The target was a roadblock/LC7 domain-containing protein from Demequina.

Target sequence: MIDRQHVESLVAPLRECDDVERVIVATADGIAYVDDATLVDRERGAASVASLMGVVELTARSLGVADLQGAVIHGREHEIISRTVAEAFLIVVVARRGDGRDSVYRELRRAAAAMENLVSERAAH

Starting minibinder sequence: MALRKPRKKEDLSPEDRKRVERYERVAKLFKEQAKASKDPDDKAFYKGVALYLDLIALFAPQTPKDAKIYDRFADRAERILKRDKAQ

Co-folded model of the target and the binder:
């Protein structure tokens, strides 16, 4: 079982990026581990991102794309950037469009790698 | 994996048919809740969950891992709907 507090510390630098407005870490079946929202919003947030990534994954498979690692949704003023981690976790970032994009992607890659290591470490025991 | 195609209910195992019928029922409940909601953000939420449930029903679980994920998601969706209706 993955500790929520440990996950929070792994994504903290991502949360601190200037353009980042919300970070959600959830499971593919819709359980929230991290969300910057209230408890009620956390359940809906987790269900929303699980639904999003589920639709994206099914679409990608239908078009012959396997091993989906993530998706980016470009809005006029915001981006939603998602990554799958270790088959079971989703990291989703809501960020303003801006000059800090490289920093957001860097911190997302770092957080995803740390999560993969954490999940891999637990599976080995 | 190869391209995925929709599956017919008569081609499913009894277990998968029950799963698909459940996903369809829960999707319908979310569509009804979307229609009943006045808040556009609530409508969007319910419609999005309904879309996903309709898609997993249409394609049906392809692996035991899919079935586990889909069933647990449906459990969470039903919990959210019951909570929202109770206010």
């Amino acid at each position: 079982m993955i500790d929520r507090q440990h996950v929070e510390s792994l994504v903290a630098p991502l949360r601190e990026c200037d353009d980042v407005e919300r970070v959600i870490v959830a499971t593919a079946d819709g359980i929230a581990y991290v969300d910057d929202a209230t408890l009620v919003d956390r359940e809906r947030g987790a269900a929303s991102v699980a639904s999003l990534m589920g639709v994206v994954e099914l679409t990608a498979r239908s078009l012959g794309v396997a091993d989906l690692q993530g998706a980016v949704i470009h809005g006029r003023e915001h981006e939603i950037i998602s990554r799958t981690v270790a088959e079971a976790f989703l990291i989703v970032v809501v960020a303003r469009r801006g000059d800090g994009r490289d920093s957001v992607y860097r911190e997302l890659r770092r957080a995803a790698a740390a999560m993969e290591n954490l999940v891999s470490e637990r599976a080995a025991h | 994996m190869a391209l995925r195609k929709p599956r017919k209910k008569e081609d499913l195992s009894p277990e998968d048919r029950k799963r698909v019928e459940r996903y369809e029922r829960v999707a319908k409940l979310f569509k009804e809740q979307a229609k009943a909601s006045k808040d556009p953000d609530d409508k969007a939420f319910y419609k999005g969950v309904a879309l996903y449930l309709d898609l997993i029903a249409l394609f049906a679980p392809q692996t035991p891992k899919d079935a586990k994920i889909y069933d647990r998601f449906a459990d969470r969706a039903e919990r959210i709907l019951k909570r929202d209706k109770a206010q």

All structures and effects on binding described here came from computed models of the complex, and none was measured.

The first round introduced I69R in the binder's third helix, and predicted binding was improved. The isoleucine had rested against A28 and D29 in a target loop. Arginine kept those contacts and added a salt bridge to target E57, while binder L51 came to pack against target V55. The benefit probably arose because arginine has both a hydrocarbon stem for packing and a charged tip that can reach an acid. This design became the current lead.

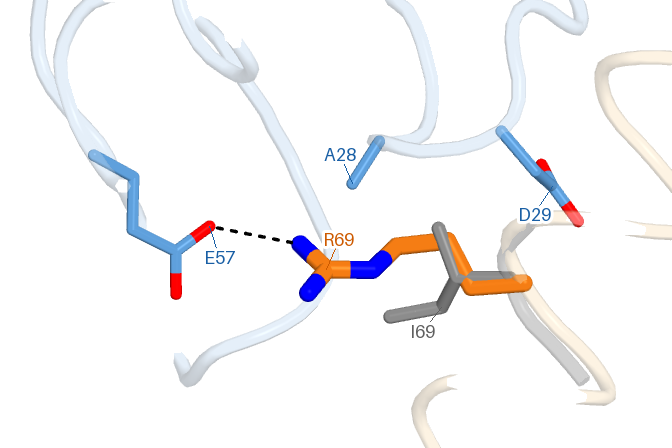
I69R beside target A28, D29 and E57, with the old side chain gray, the new one orange and the target's residues blue. These views use one predicted model apiece and draw its polar contacts as dashes; only those that persist from model to model count as bonds in the text.

I80V, farther along the same helix, was predicted to be deleterious. Valine lay against target E43 just as isoleucine had, but binder F59 lost its contact with target L58. Valine is one carbon shorter and may have filled the space less well, although the local contacts did not explain the result. I80 was retained.

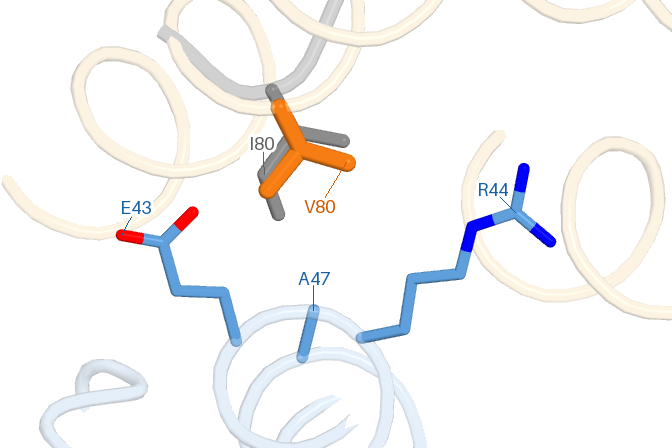
I80V with target E43, R44 and A47.

With F73L, also in the third helix, predicted binding was greatly reduced. The phenylalanine had covered target D29, A47 and A50, and the leucine variant could not be placed reliably on the target. Small alanines leave room for a broad, flat ring, which a branched leucine probably could not replace. The mutation was discarded.

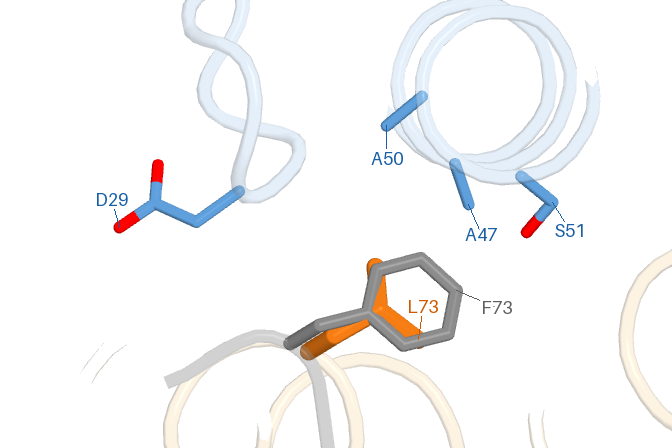
F73L with target D29, A47, A50 and S51.

Round four tested F45H in the binder's second helix, and the variant was predicted to bind far more weakly. F45 had packed against target R44 and A47, whereas histidine gave no dependable model of the complex. Its smaller, more polar ring was presumably a poor partner for the arginine stem and alanine methyl group. Phenylalanine stayed.

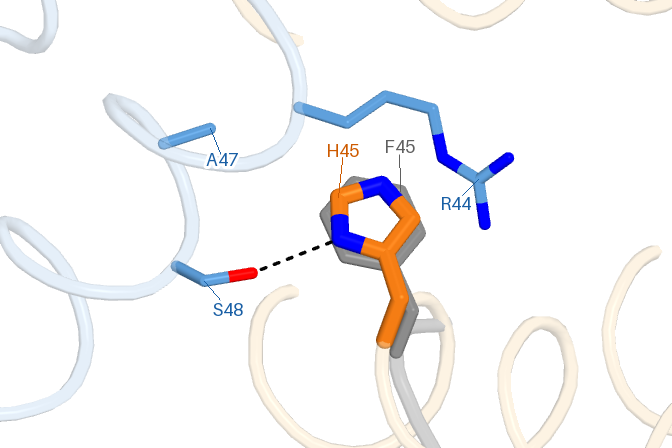
F45H with target R44, A47 and S48.

R72S, in the third helix, was predicted to be beneficial. Arginine had formed a salt bridge with target D29, and serine replaced it with a hydrogen bond while still touching that residue. An exposed salt bridge can be worth little, and a short hydroxyl side chain may have satisfied the aspartate with less crowding beside R69. S72 joined R69 in the current lead.

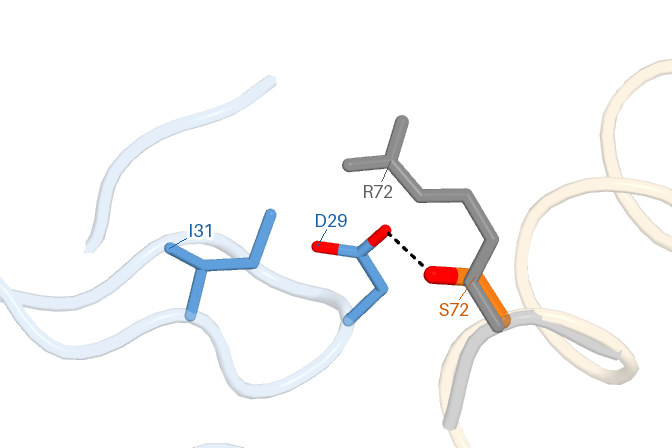
R72S with target D29 and I31.

Predicted binding was improved by F59Y, in the second helix. Phenylalanine had only grazed target S62, and tyrosine lightly touched both S62 and L58. Meanwhile, in the binder's N-terminal loop, L3 settled against target L58 and R61, and R4 moved away from R61. Separating these two positive charges may have helped, since the tyrosine's own contacts were too faint to offer much explanation. The mutation was carried forward.

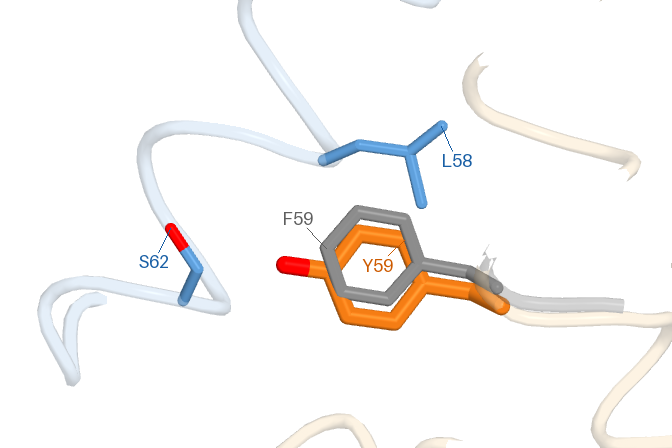
F59Y with target L58 and S62.

Round seven combined L3R in the N-terminal loop with I56Y in the second helix, and predicted binding was sharply reduced. L3 had packed against target L58 and R61, while I56 had only brushed L58. No trustworthy arrangement of the complex emerged for the variant. Arginine could have been repelled by R61, or tyrosine could have been too bulky, but their effects could not be separated. Neither was kept.

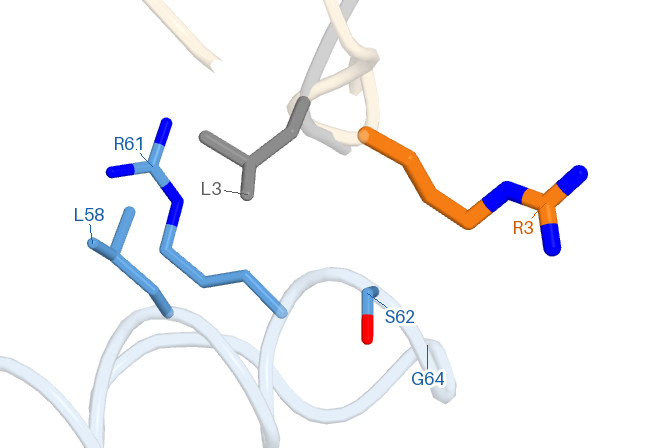
L3R, with the variant laid onto the earlier design's pose, near target L58, R61, S62 and G64.

F73Y was predicted to be strongly deleterious. In the current lead, F73 contacted target D29, A47, A50 and S51. Tyrosine kept the alanine contacts and hydrogen bonded to the backbone of A47, but lost D29 and S51. Binder R4 also returned to the side of target R61, and L3 lost its packing. Accommodating the hydroxyl may have shifted the ring at a cost that the hydrogen bond did not repay, so F73 remained.

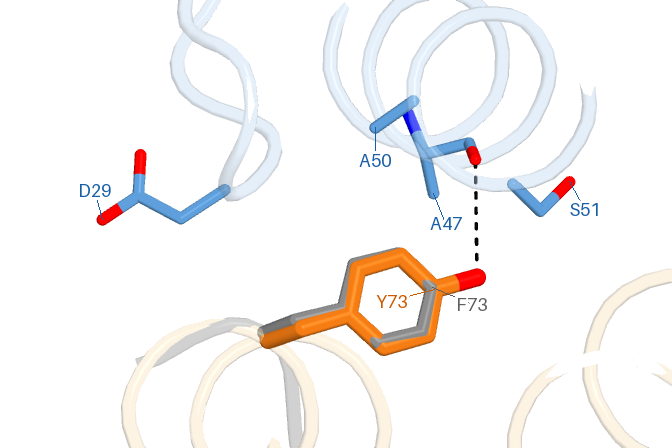
F73Y with target D29, A47, A50 and S51.

L3A was tested alone in round nine and left predicted binding essentially unchanged. Alanine touched target S62 in place of leucine's contacts with L58 and R61. Binder R4 now packed against R61 and made a hydrogen bond with it, backbone to backbone, but this brought their positive charges together. The gains and losses may have cancelled, and the current lead stood.

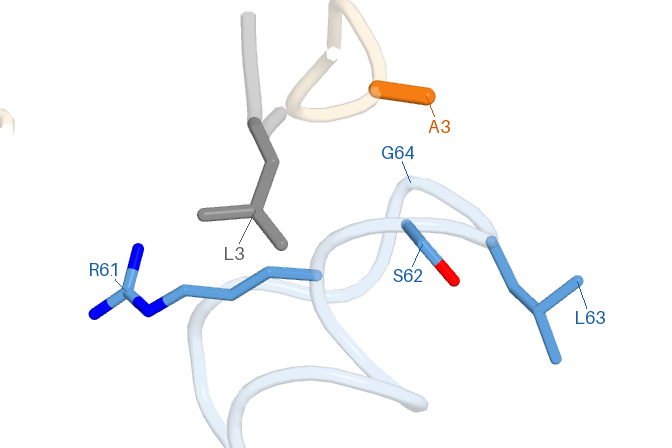
L3A, with the old binder laid onto the new pose, near target R61, S62, L63 and G64.

Paired with R4Q, L3A gave a design that was predicted to bind more tightly. A3 gave up leucine's packing and only skimmed target residues 61 to 64. R4 had made no consistent contact in the current lead, whereas Q4 packed against target R61 and formed the backbone hydrogen bond. Binder Y59 also settled onto target L58 and S62.

Because L3A alone had been neutral, the comparison pointed to R4Q, at least alongside A3. Uncharged glutamine probably allowed the same backbone pairing without repelling R61. Both mutations entered the current lead.

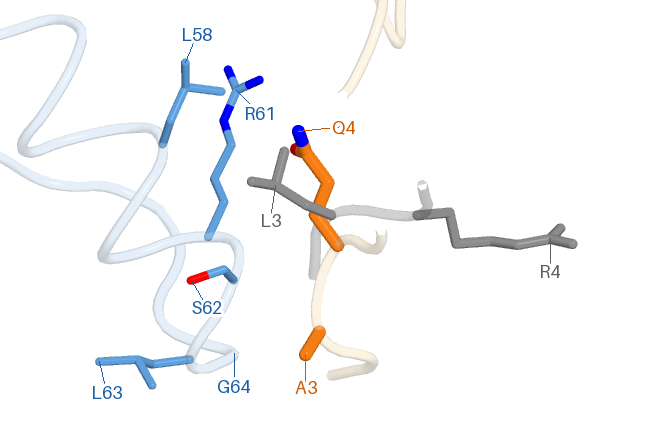
L3A and R4Q, with the old binder laid onto the new pose, near target L58, R61, S62, L63 and G64.

D66Y, in the third helix, was predicted to weaken binding. The aspartate's salt bridge to target R61 became a hydrogen bond from tyrosine. Binder Y52 and R69 gained contacts with target A50 and the E87 backbone, respectively, but Q4 lost its hold on R61 and Y59 left S62. The acid probably both offset the charge of R61 and positioned it for the binder's loop. D66 was preserved.

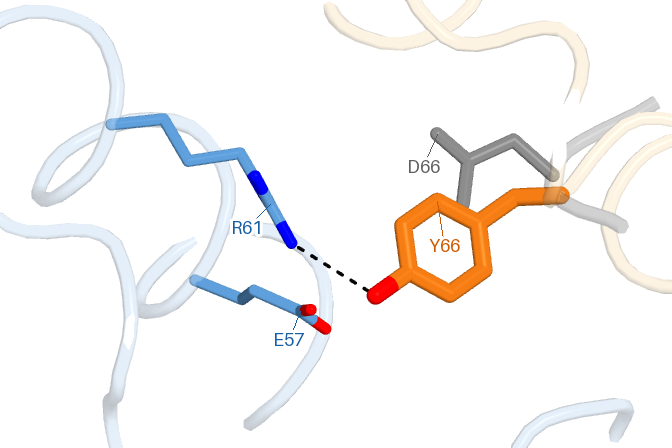
D66Y with target E57 and R61.

Round twelve tried F73L on the updated lead, and predicted binding was reduced, though less severely than in round three. Leucine still touched target D29 but lost phenylalanine's contacts with A47 and A50. This supported the idea that the ring was needed to span the gap from the target loop to the helix. Leucine was again set aside.

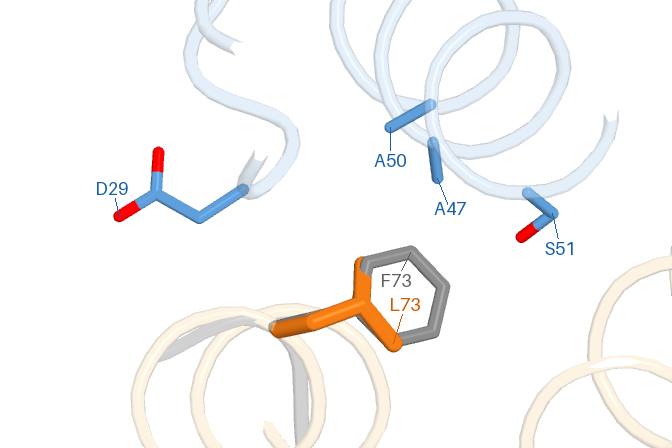
F73L on the updated lead, with target D29, A47, A50 and S51.

F73W was predicted to be deleterious. Tryptophan kept the contacts with target D29, A47 and A50 and added S51. However, binder R69 lost its packing on A28 and D29, and Y59 lost L58. The larger ring may have pushed neighboring parts of the interface apart. Together with the leucine and tyrosine results, this suggested a site closely matched to phenylalanine, which was kept.

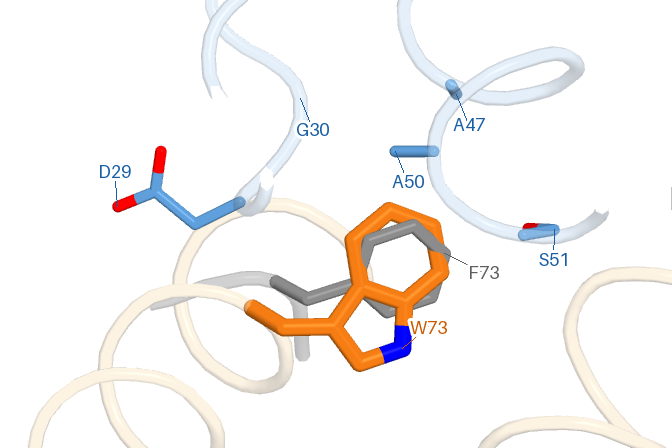
F73W with target D29, G30, A47, A50 and S51.

R79M, in the third helix, was predicted to be neutral. A salt bridge to target E43 gave way to simple packing on that residue, while binder F73 gained contact with S51 and I80 with R44. The added packing may have compensated for the lost charge pair, particularly with binder R83 also near E43. The current lead retained R79.

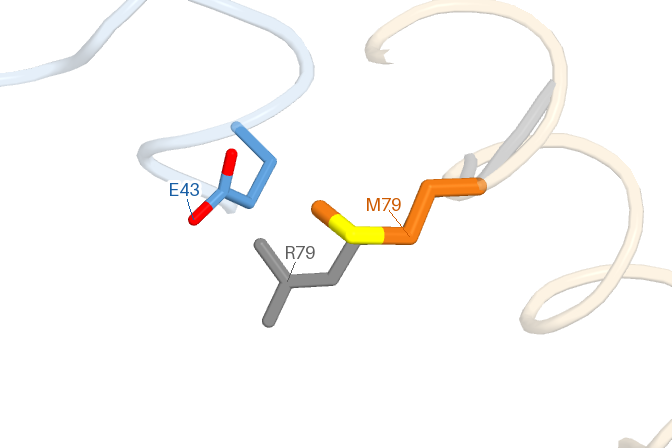
R79M with target E43.

Predicted binding was about the same after I80K. Lysine maintained isoleucine's contact with target E43, added R44 and formed a salt bridge to target D41. However, binder R83 lost its own bridge to that aspartate, Y46 lost its hydrogen bond to R44, and F73 left A47. Lysine seemed largely to exchange one set of interactions for another, and it was not adopted. Compared with valine, its longer chain may have better preserved the packing.

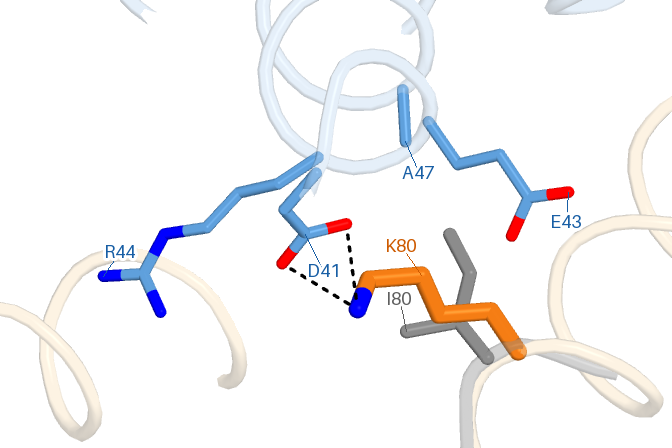
I80K with target D41, E43, R44 and A47.

The F45Y variant was predicted to bind more weakly. Tyrosine remained against target R44 but lost phenylalanine's contact with A47. As with histidine, added polarity appeared to suit this patch poorly, and F45 was left in place.

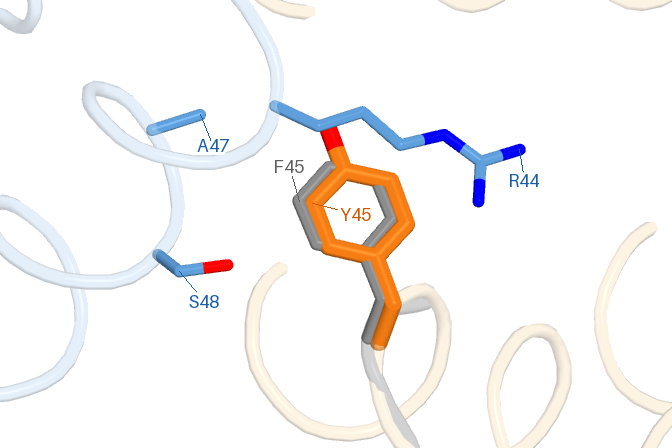
F45Y with target R44, A47 and S48.

The best design overall came from round ten and carried L3A, R4Q, F59Y, I69R and R72S. It was predicted to bind far more tightly than the starting minibinder, with a confidently modelled interface.

Final sequence: MAAQKPRKKEDLSPEDRKRVERYERVAKLFKEQAKASKDPDDKAFYKGVALYLDLIALYAPQTPKDAKRYDSFADRAERILKRDKAQ

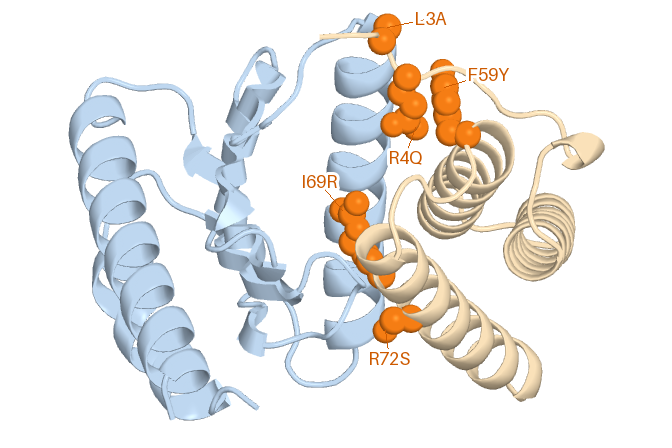
The whole final complex, with the target pale blue, the binder pale orange and the side chains that differ from the start as orange spheres.

The predictions favored a binder with a nonpolar center and well-matched polar groups around it. Phenylalanine was preferred at binder position 45, against target R44 and A47, and at 73, across D29, A47 and A50. Binder L51, Y52 and L55 covered target V55, although they were never varied. Tyrosine was favored at 59, beside L58 and S62.

Around this center, the models favored a long, positive side chain at binder position 69 to reach target E57, a small hydrogen bond donor at 72 for D29, and an acid at 66 for R61. Uncharged glutamine at 4, together with alanine at 3, suited backbone pairing with R61. Positions 79 and 80 were more tolerant, accepting methionine and lysine, respectively, without predicted gain. Untested polar contacts also linked binder D42, Y46 and D84 to target R44, R83 to D41 and E43, and K65 to E87.

The predictions argued against changing the size or polarity of the rings at 45 and 73, shortening position 80 to valine, or replacing the acid at 66 with a bulky ring. They also suggested keeping positive charge in the binder's N-terminal loop away from target R61.